# Fitting a nanobody to an ArsR/SmtB family transcription factor

A surface that mixes hydrocarbon with charge asks a binder to bury the former without depriving the latter of water or a polar partner. This site on an Acidobacteriaceae ArsR/SmtB family transcription factor posed that problem, with leucines and a methionine lying among acidic residues and an arginine. All structures and binding outcomes described here were computed rather than measured.

Target sequence: MPGCEGRDALMNSMDELRAVQIARAFCDHTRFLIYKHIAELNEMRCQDICLGTSVCASTVSHHLKVLSESGLIESRREGQGVYYRTVPNSLRAYWRYLRMLESEGRPLRKISTATRRVPPAVQH

Starting nanobody, numbered sequentially: EVQLVESGGGLVQPGGSLRLSCVGSGRTFKHLVLGWYRQAPGQEPEFLARIGIIGGIDYADSVKGRFTISRDLAKSTVYLQMDYLKPEDTAVYYCNAYDVRTRRDAWGQGTQVTVSS

Here is the predicted structure of the unmutated complex.
Amino acid sequence: MPGCEGRDALMNSMDELRAVQIARAFCDHTRFLIYKHIAELNEMRCQDICLGTSVCASTVSHHLKVLSESGLIESRREGQGVYYRTVPNSLRAYWRYLRMLESEGRPLRKISTATRRVPPAVQH
Amino acid sequence: EVQLVESGGGLVQPGGSLRLSCVGSGRTFKHLVLGWYRQAPGQEPEFLARIGIIGGIDYADSVKGRFTISRDLAKSTVYLQMDYLKPEDTAVYYCNAYDVRTRRDAWGQGTQVTVSS
């Protein structure tokens, strides 16, 4: 079924391709640490990432490019500064993809038609 | 806000070695750029060494090969190993922590190092 298989393959390829890009982005210890600090601080100035590095700025720029191309971080300019922050939901999308893979070998129970909702005033 | 306390200074003969320690309290060193500076009487403060948040290290040319910075994040401590000390290394040595989040520095009180016969 080229049309059906092609549609499913395209969706899986796009999700799978992005998941592979994220996995590759995390495969370098220095690059993972850069991401970790940006995520924990919500945003970092590029200059502060480079402070105390014995490597040249082009090496740090390469790590930031890989993280950006994976969709994990994004940049903005403000004045002469460049700032990096995490892309909202990007890590969560990766977690959801991995959970999908984890559950594929298990029978799924049918979703209950009864949905429990908690009103906002009760949740506080 | 991190509070820094240096120790390990003292009098040493030329060619000798000293190890300075700087203990932080109030927060972890995780998001801090850690460094060492010195100031001799009548001179401007001099950068010596820095270790960044991702572990990279810079040295001033004047001390490269003789001084080694290191840190122990679990103990909230940064060290400066000083070898082959010279009379011109005589100064007050300061520990610095730069918080990349607030872009503010914290400084220790300083510890005196005197290199003399």
């Amino acid at each position: 079924m080229p049309g059906c298989e092609g549609r499913d393959a395209l969706m899986n390829s796009m999700d799978e391709l992005r998941a592979v890009q994220i996995a590759r982005a995390f495969c370098d210890h220095t690059r993972f640490l850069i991401y970790k600090h940006i995520a924990e601080l919500n945003e970092m100035r590029c200059q502060d990432i480079c402070l105390g590095t014995s490597v040249c700025a082009s090496t740090v720029s390469h790590h930031l490019k890989v993280l950006s191309e994976s969709g994990l971080i994004e940049s903005r300019r403000e004045g002469q500064g460049v700032y990096y922050r995490t892309v909202p939901n990007s890590l969560r999308a990766y977690w959801r993809y991995l959970r999908m893979l984890e559950s594929e070998g298990r029978p799924l129970r049918k979703i209950s038609t009864a949905t429990r909702r908690v009103p906002p005033a009760v949740q506080h | 806000e991190v509070q820094l306390v240096e120790s390990g200074g003292g009098l040493v003969q030329p060619g000798g070695s000293l190890r300075l320690s700087c203990v932080g309290s109030g927060r972890t060193f995780k998001h801090l750029v850690l460094g060492w500076y010195r100031q001799a009487p009548g001179q401007e403060p001099e950068f010596l060494a820095r270790i960044g948040i991702i572990g990279g290290i810079d040295y001033a040319d004047s001390v490269k090969g003789r001084f080694t910075i290191s840190r122990d994040l679990a103990k909230s401590t940064v060290y400066l190993q000083m070898d082959y000390l010279k009379p011109e290394d005589t100064a007050v040595y300061y520990c610095n922590a730069y918080d990349v989040r607030t872009r503010r520095d914290a400084w220790g009180q300083g510890t005196q190092v005197t290199v003399s016969s």

Initially, CDR1 met target His37, Glu40, Leu41 and Leu51, CDR2 reached from Leu33 to Thr53, and CDR3 lay around Met44 and Asp48. Each trial was compared with the parent sequence, the best design up to that point.

## Trial 1: K30H and V100K

With K30H and V100K, computed binding went down sharply. In the parent sequence, Lys30 formed a salt bridge with target Glu40, and Val100 packed against target Met44 and Asp48. The variant could not be placed reliably, but either removing the first charge or burying a new one may have been costly.

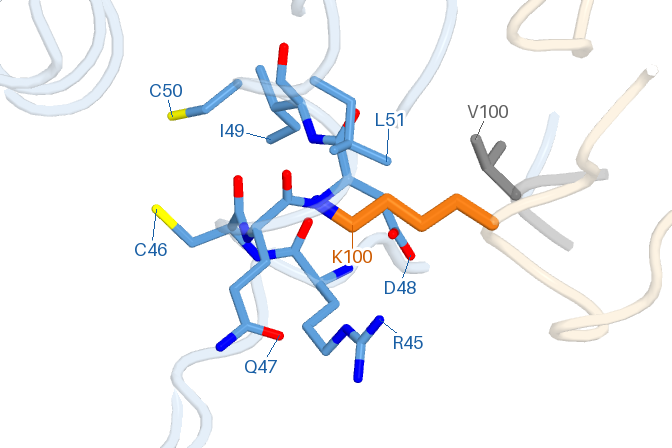
V100K overlaid on the parent pose near target Arg45, Asp48 and Leu51, with the old side chain gray, the new one orange and target residues blue. Each close-up shows one of several predicted models, with close polar atoms joined by dashes; the text counts only contacts that most of the models share.

## Trial 2: V33P and R101P

V33P with R101P gave a poorer predicted binder. Val33 had touched target Leu51, and Arg101 target Leu41. No dependable complex emerged, possibly because proline constrained the CDR1 or CDR3 backbone.

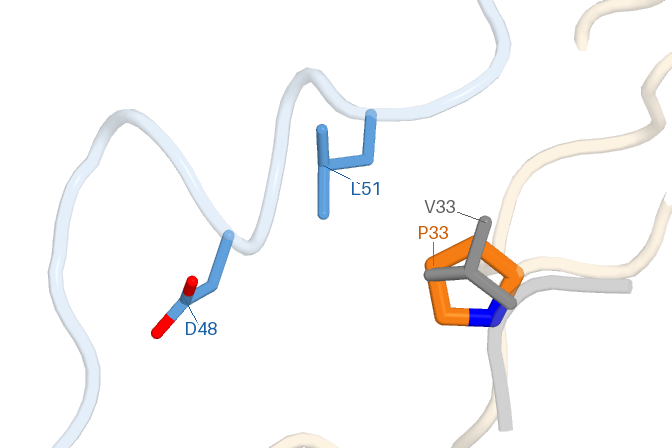
V33P beside target Asp48 and Leu51.

## Trial 3: D58N and V100Y

The pair D58N and V100Y scored far below the parent sequence. Asp58 had rested on target Gly52, and Val100 on target Met44 and Asp48. Tyrosine may have been too bulky, although the variant's placement was uncertain and neither mutation was tested alone.

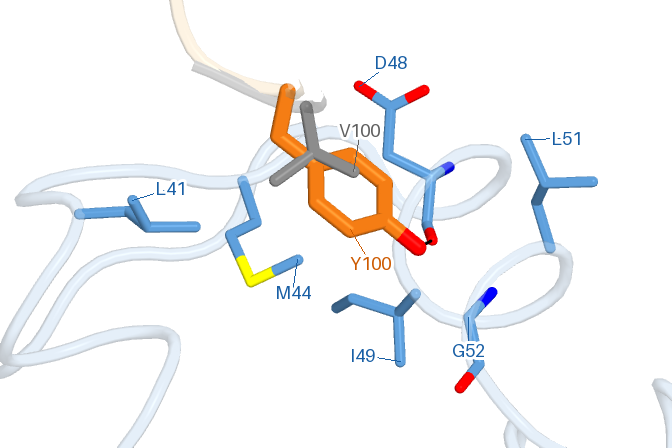
V100Y among target Met44, Asp48 and Leu51.

## Trial 4: I54R

I54R alone was predicted to be severely damaging. This CDR2 isoleucine had nestled against target Leu33, Ile34 and Thr53. Arginine yielded no credible arrangement, suggesting that this largely nonpolar patch could not compensate for stripping water from a charged group.

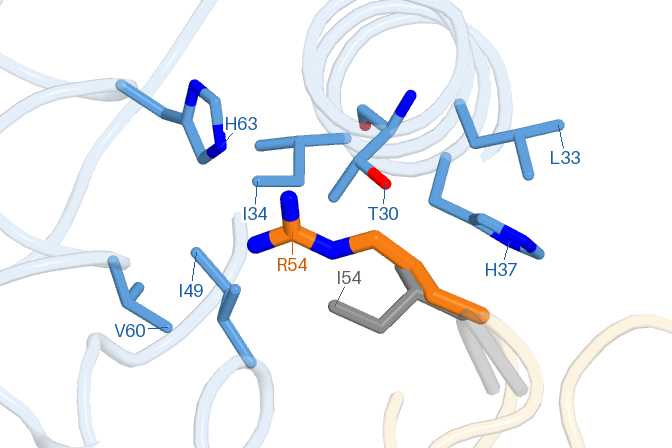
I54R overlaid on the parent pose near target Leu33, Ile34 and Ile49.

## Trial 5: Y98L

Computed binding went up with Y98L, which was carried forward. Tyr98 in CDR3 had hydrogen-bonded to target Arg45 and Asp48 and packed against Asp48 and Leu51, whereas leucine kept only the Leu51 contact. Binder Val100 now also reached Leu51, and Arg101 bonded to the target Leu41 backbone, while CDR2 traded some packing. The smaller side chain may have let its neighbours settle more favorably.

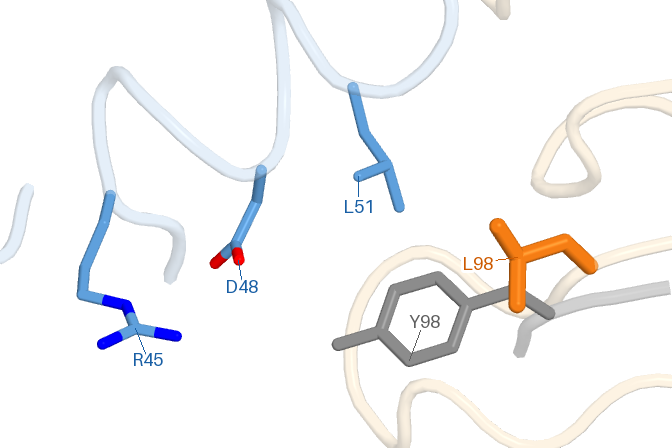
Y98L beside target Arg45, Asp48 and Leu51.

## Trial 6: R101L and D105N

The variant with R101L and D105N was predicted to bind better and became the parent sequence. Leu101 gave up arginine's hydrogen bond to target Leu41 but still packed there and also reached target Asp48, which Val100 released. Position 105 made no lasting contact before or after. Nonpolar packing at 101 is therefore a plausible, though unisolated, explanation.

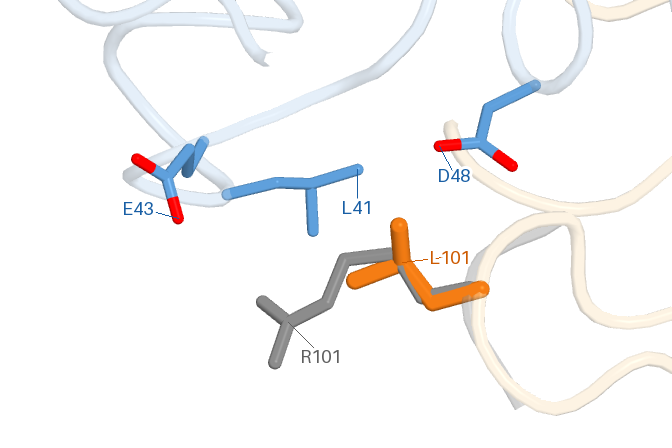
R101L beside target Leu41, Glu43 and Asp48.

## Trial 7: D58E, L98V and R103S

Together, D58E, L98V and R103S produced a much poorer predicted binder. By now Asp58 hydrogen-bonded to target Ser54, Leu98 and Arg103 touched target Leu51, and Arg103 paired with target Asp48. The new contacts were unresolved, but serine could not supply that salt bridge, and valine may have fallen short of Leu51.

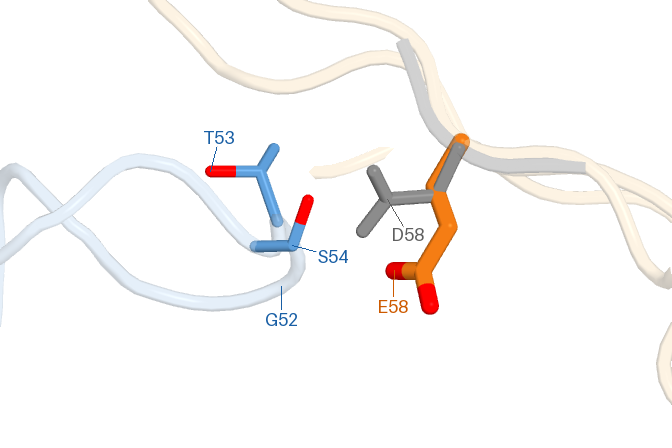
D58E overlaid on the parent pose near target Gly52, Thr53 and Ser54.

## Trial 8: R50I, L98R and V100K

R50I, L98R and V100K drove computed binding far down. Arg50 had bonded to the backbone of target Gly52, while Leu98 and Val100 covered target Leu51. Modelling found no convincing fit, perhaps because positive charges made poor neighbours for that leucine.

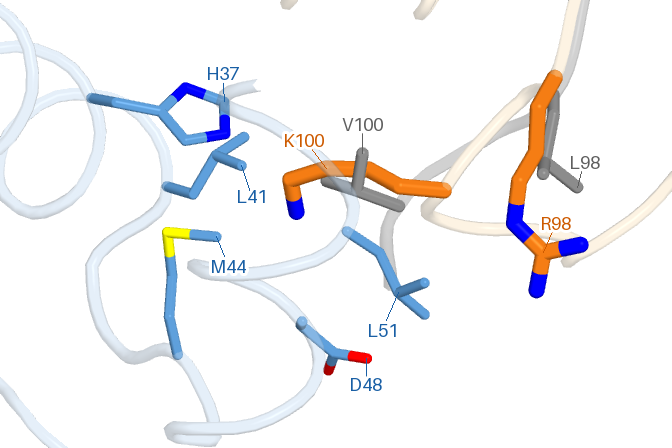
V100K and L98R near target Met44, Asp48 and Leu51.

## Trial 9: G52Y and D58L

With G52Y and D58L, the nanobody was predicted to bind far worse. Binder Gly52 had only grazed target Leu51 and Thr53, whereas tyrosine lay against target Gly52, Thr53 and Ser54. Leu58 lost aspartate's bonds to Ser54. The nanobody shifted, and although Ile53 gained a backbone bond to target Gly52, His31 and Arg50 lost hydrogen bonds. The large ring may have forced this movement.

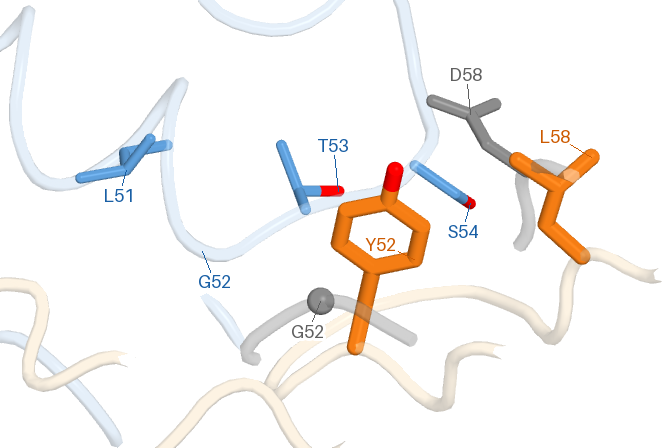
G52Y and D58L along target Leu51 to Ser54.

## Trial 10: H31N and I54T

H31N combined with I54T was predicted to be highly damaging. His31 had hydrogen-bonded to target His37 and Glu40 and touched Leu41, while Ile54 touched target Ile49. Smaller polar replacements probably offered less packing surface, though no trustworthy structure was available to confirm this.

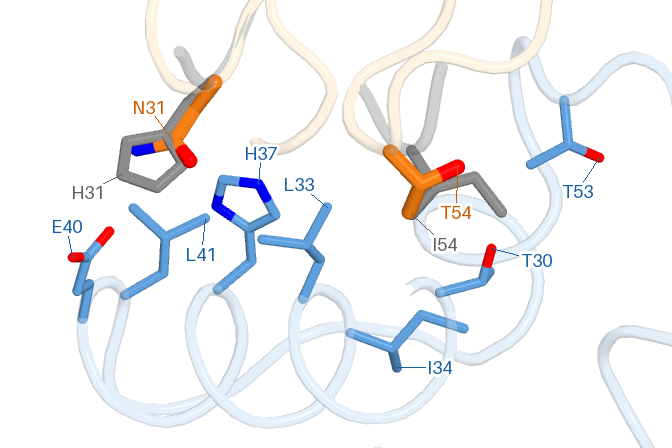
I54T and H31N near target Leu33, His37 and Glu40.

## Trial 11: V33I, G56S and D99S

The V33I, G56S and D99S variant scored below the parent sequence. Ile33 preserved contact with target Leu51 and Gly52, Ser56 gained a bond to the target Thr53 backbone, and Ser99 lost a marginal contact with Leu51. Binder Ile53 engaged target Gly52 and Thr53, but Arg50 left Gly52 and Ile54 left target Ile49. These losses may have outweighed the gains.

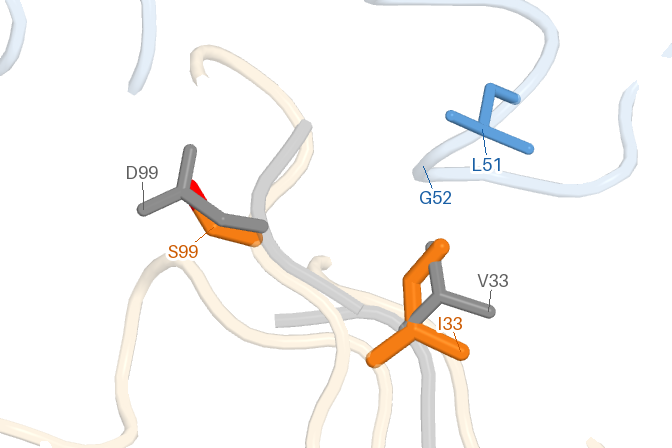
V33I and D99S near target Leu51 and Gly52.

## Trial 12: H31P, G52L and R103G

Computed binding fell steeply with H31P, G52L and R103G. Proline removed the ring that had bonded to target His37 and Glu40, leucine added bulk near target Thr53, and glycine removed the charge paired with target Asp48. Without a reliable model, their effects remained unclear.

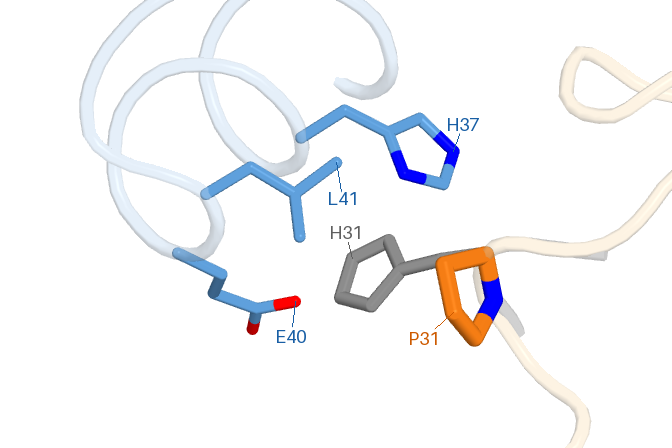
H31P overlaid on the parent pose near target His37, Glu40 and Leu41.

## Trial 13: G52S and L101I

G52S with L101I was predicted to be advantageous, and both were retained. Ser52 packed against target Thr53, which glycine had only brushed, and Ile101 added target Met44 to the Leu41 and Asp48 contacts. Closer packing may have offset the hydrogen bonds lost by His31 and Arg50 and Val33's departure from target Leu51. Ile53 gained a backbone bond to target Gly52, but that had also appeared in poorer variants.

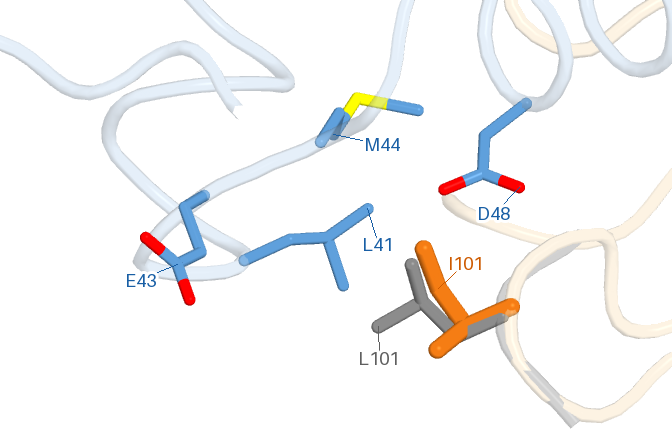
L101I beside target Leu41, Met44 and Asp48.

## Trial 14: I54H and I101F

I54H and I101F made a far poorer predicted binder. Ile54 had fitted against target Thr30, Leu33 and Thr53, and Ile101 against target Leu41, Met44 and Asp48. The variant's orientation was uncertain, and one or both patches may have been ill suited to a flat aromatic ring.

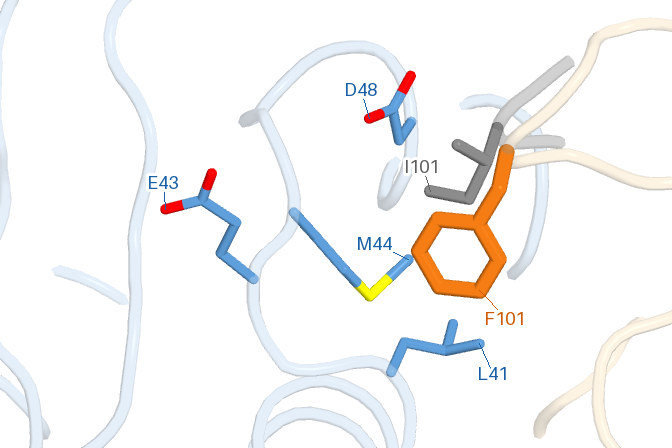
I101F overlaid on the parent pose near target Leu41, Met44 and Asp48.

## Trial 15: G56K, V100P and I101L

The combination of G56K, V100P and I101L scored above the parent sequence and was kept. Lys56 reached target Ser54, where glycine had made no stable contact. Pro100 retained target Leu51 and Gly52 but released Asp48, and Leu101 kept isoleucine's partners. Ser52 also gained a bond to the target Thr53 backbone. Either the added CDR2 contacts or a stiffer CDR3 could have contributed.

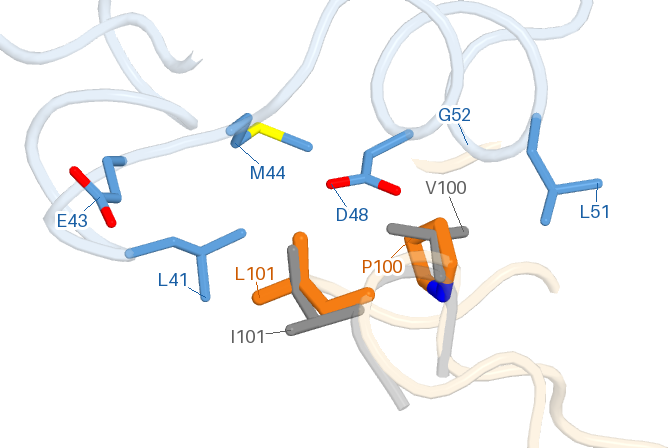
I101L and V100P near target Leu41, Met44, Asp48 and Leu51.

## The resulting design and the target's preferences

The best design came from trial 15. It carried G52S, G56K, Y98L, V100P, R101L and D105N, had a confidently modelled interface, and was predicted to bind far better than the starting nanobody.

Final sequence: EVQLVESGGGLVQPGGSLRLSCVGSGRTFKHLVLGWYRQAPGQEPEFLARISIIGKIDYADSVKGRFTISRDLAKSTVYLQMDYLKPEDTAVYYCNALDPLTRRNAWGQGTQVTVSS

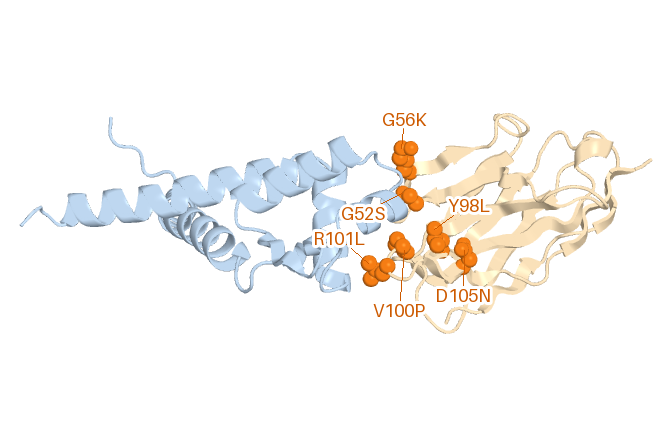
The final complex, with the target pale blue, the binder pale orange and side chains that differ from the start as orange spheres.

The predictions favor aliphatic binder residues on the target's nonpolar patches: Ile54 against Leu33, Leu98 and a compact proline or valine at 100 against Leu51, and leucine or isoleucine at 101 against Leu41 and Met44. In CDR2, they favor a small serine at 52 bonding to target Thr53, the Ile53 backbone bonding to target His37 and Gly52, and Lys56 reaching target Ser54.

The favored designs also retained binder Lys30, His31 and Arg103 as polar partners for target Glu40, His37 and Asp48, respectively. Arginine at 54 is the clearest choice to avoid. With less certainty, because the mutations came in groups, the predictions disfavor positive charge at 98 or 100, bulk at 52, aromatic rings at 54, 100 or 101, and proline at 31, 33 or 101.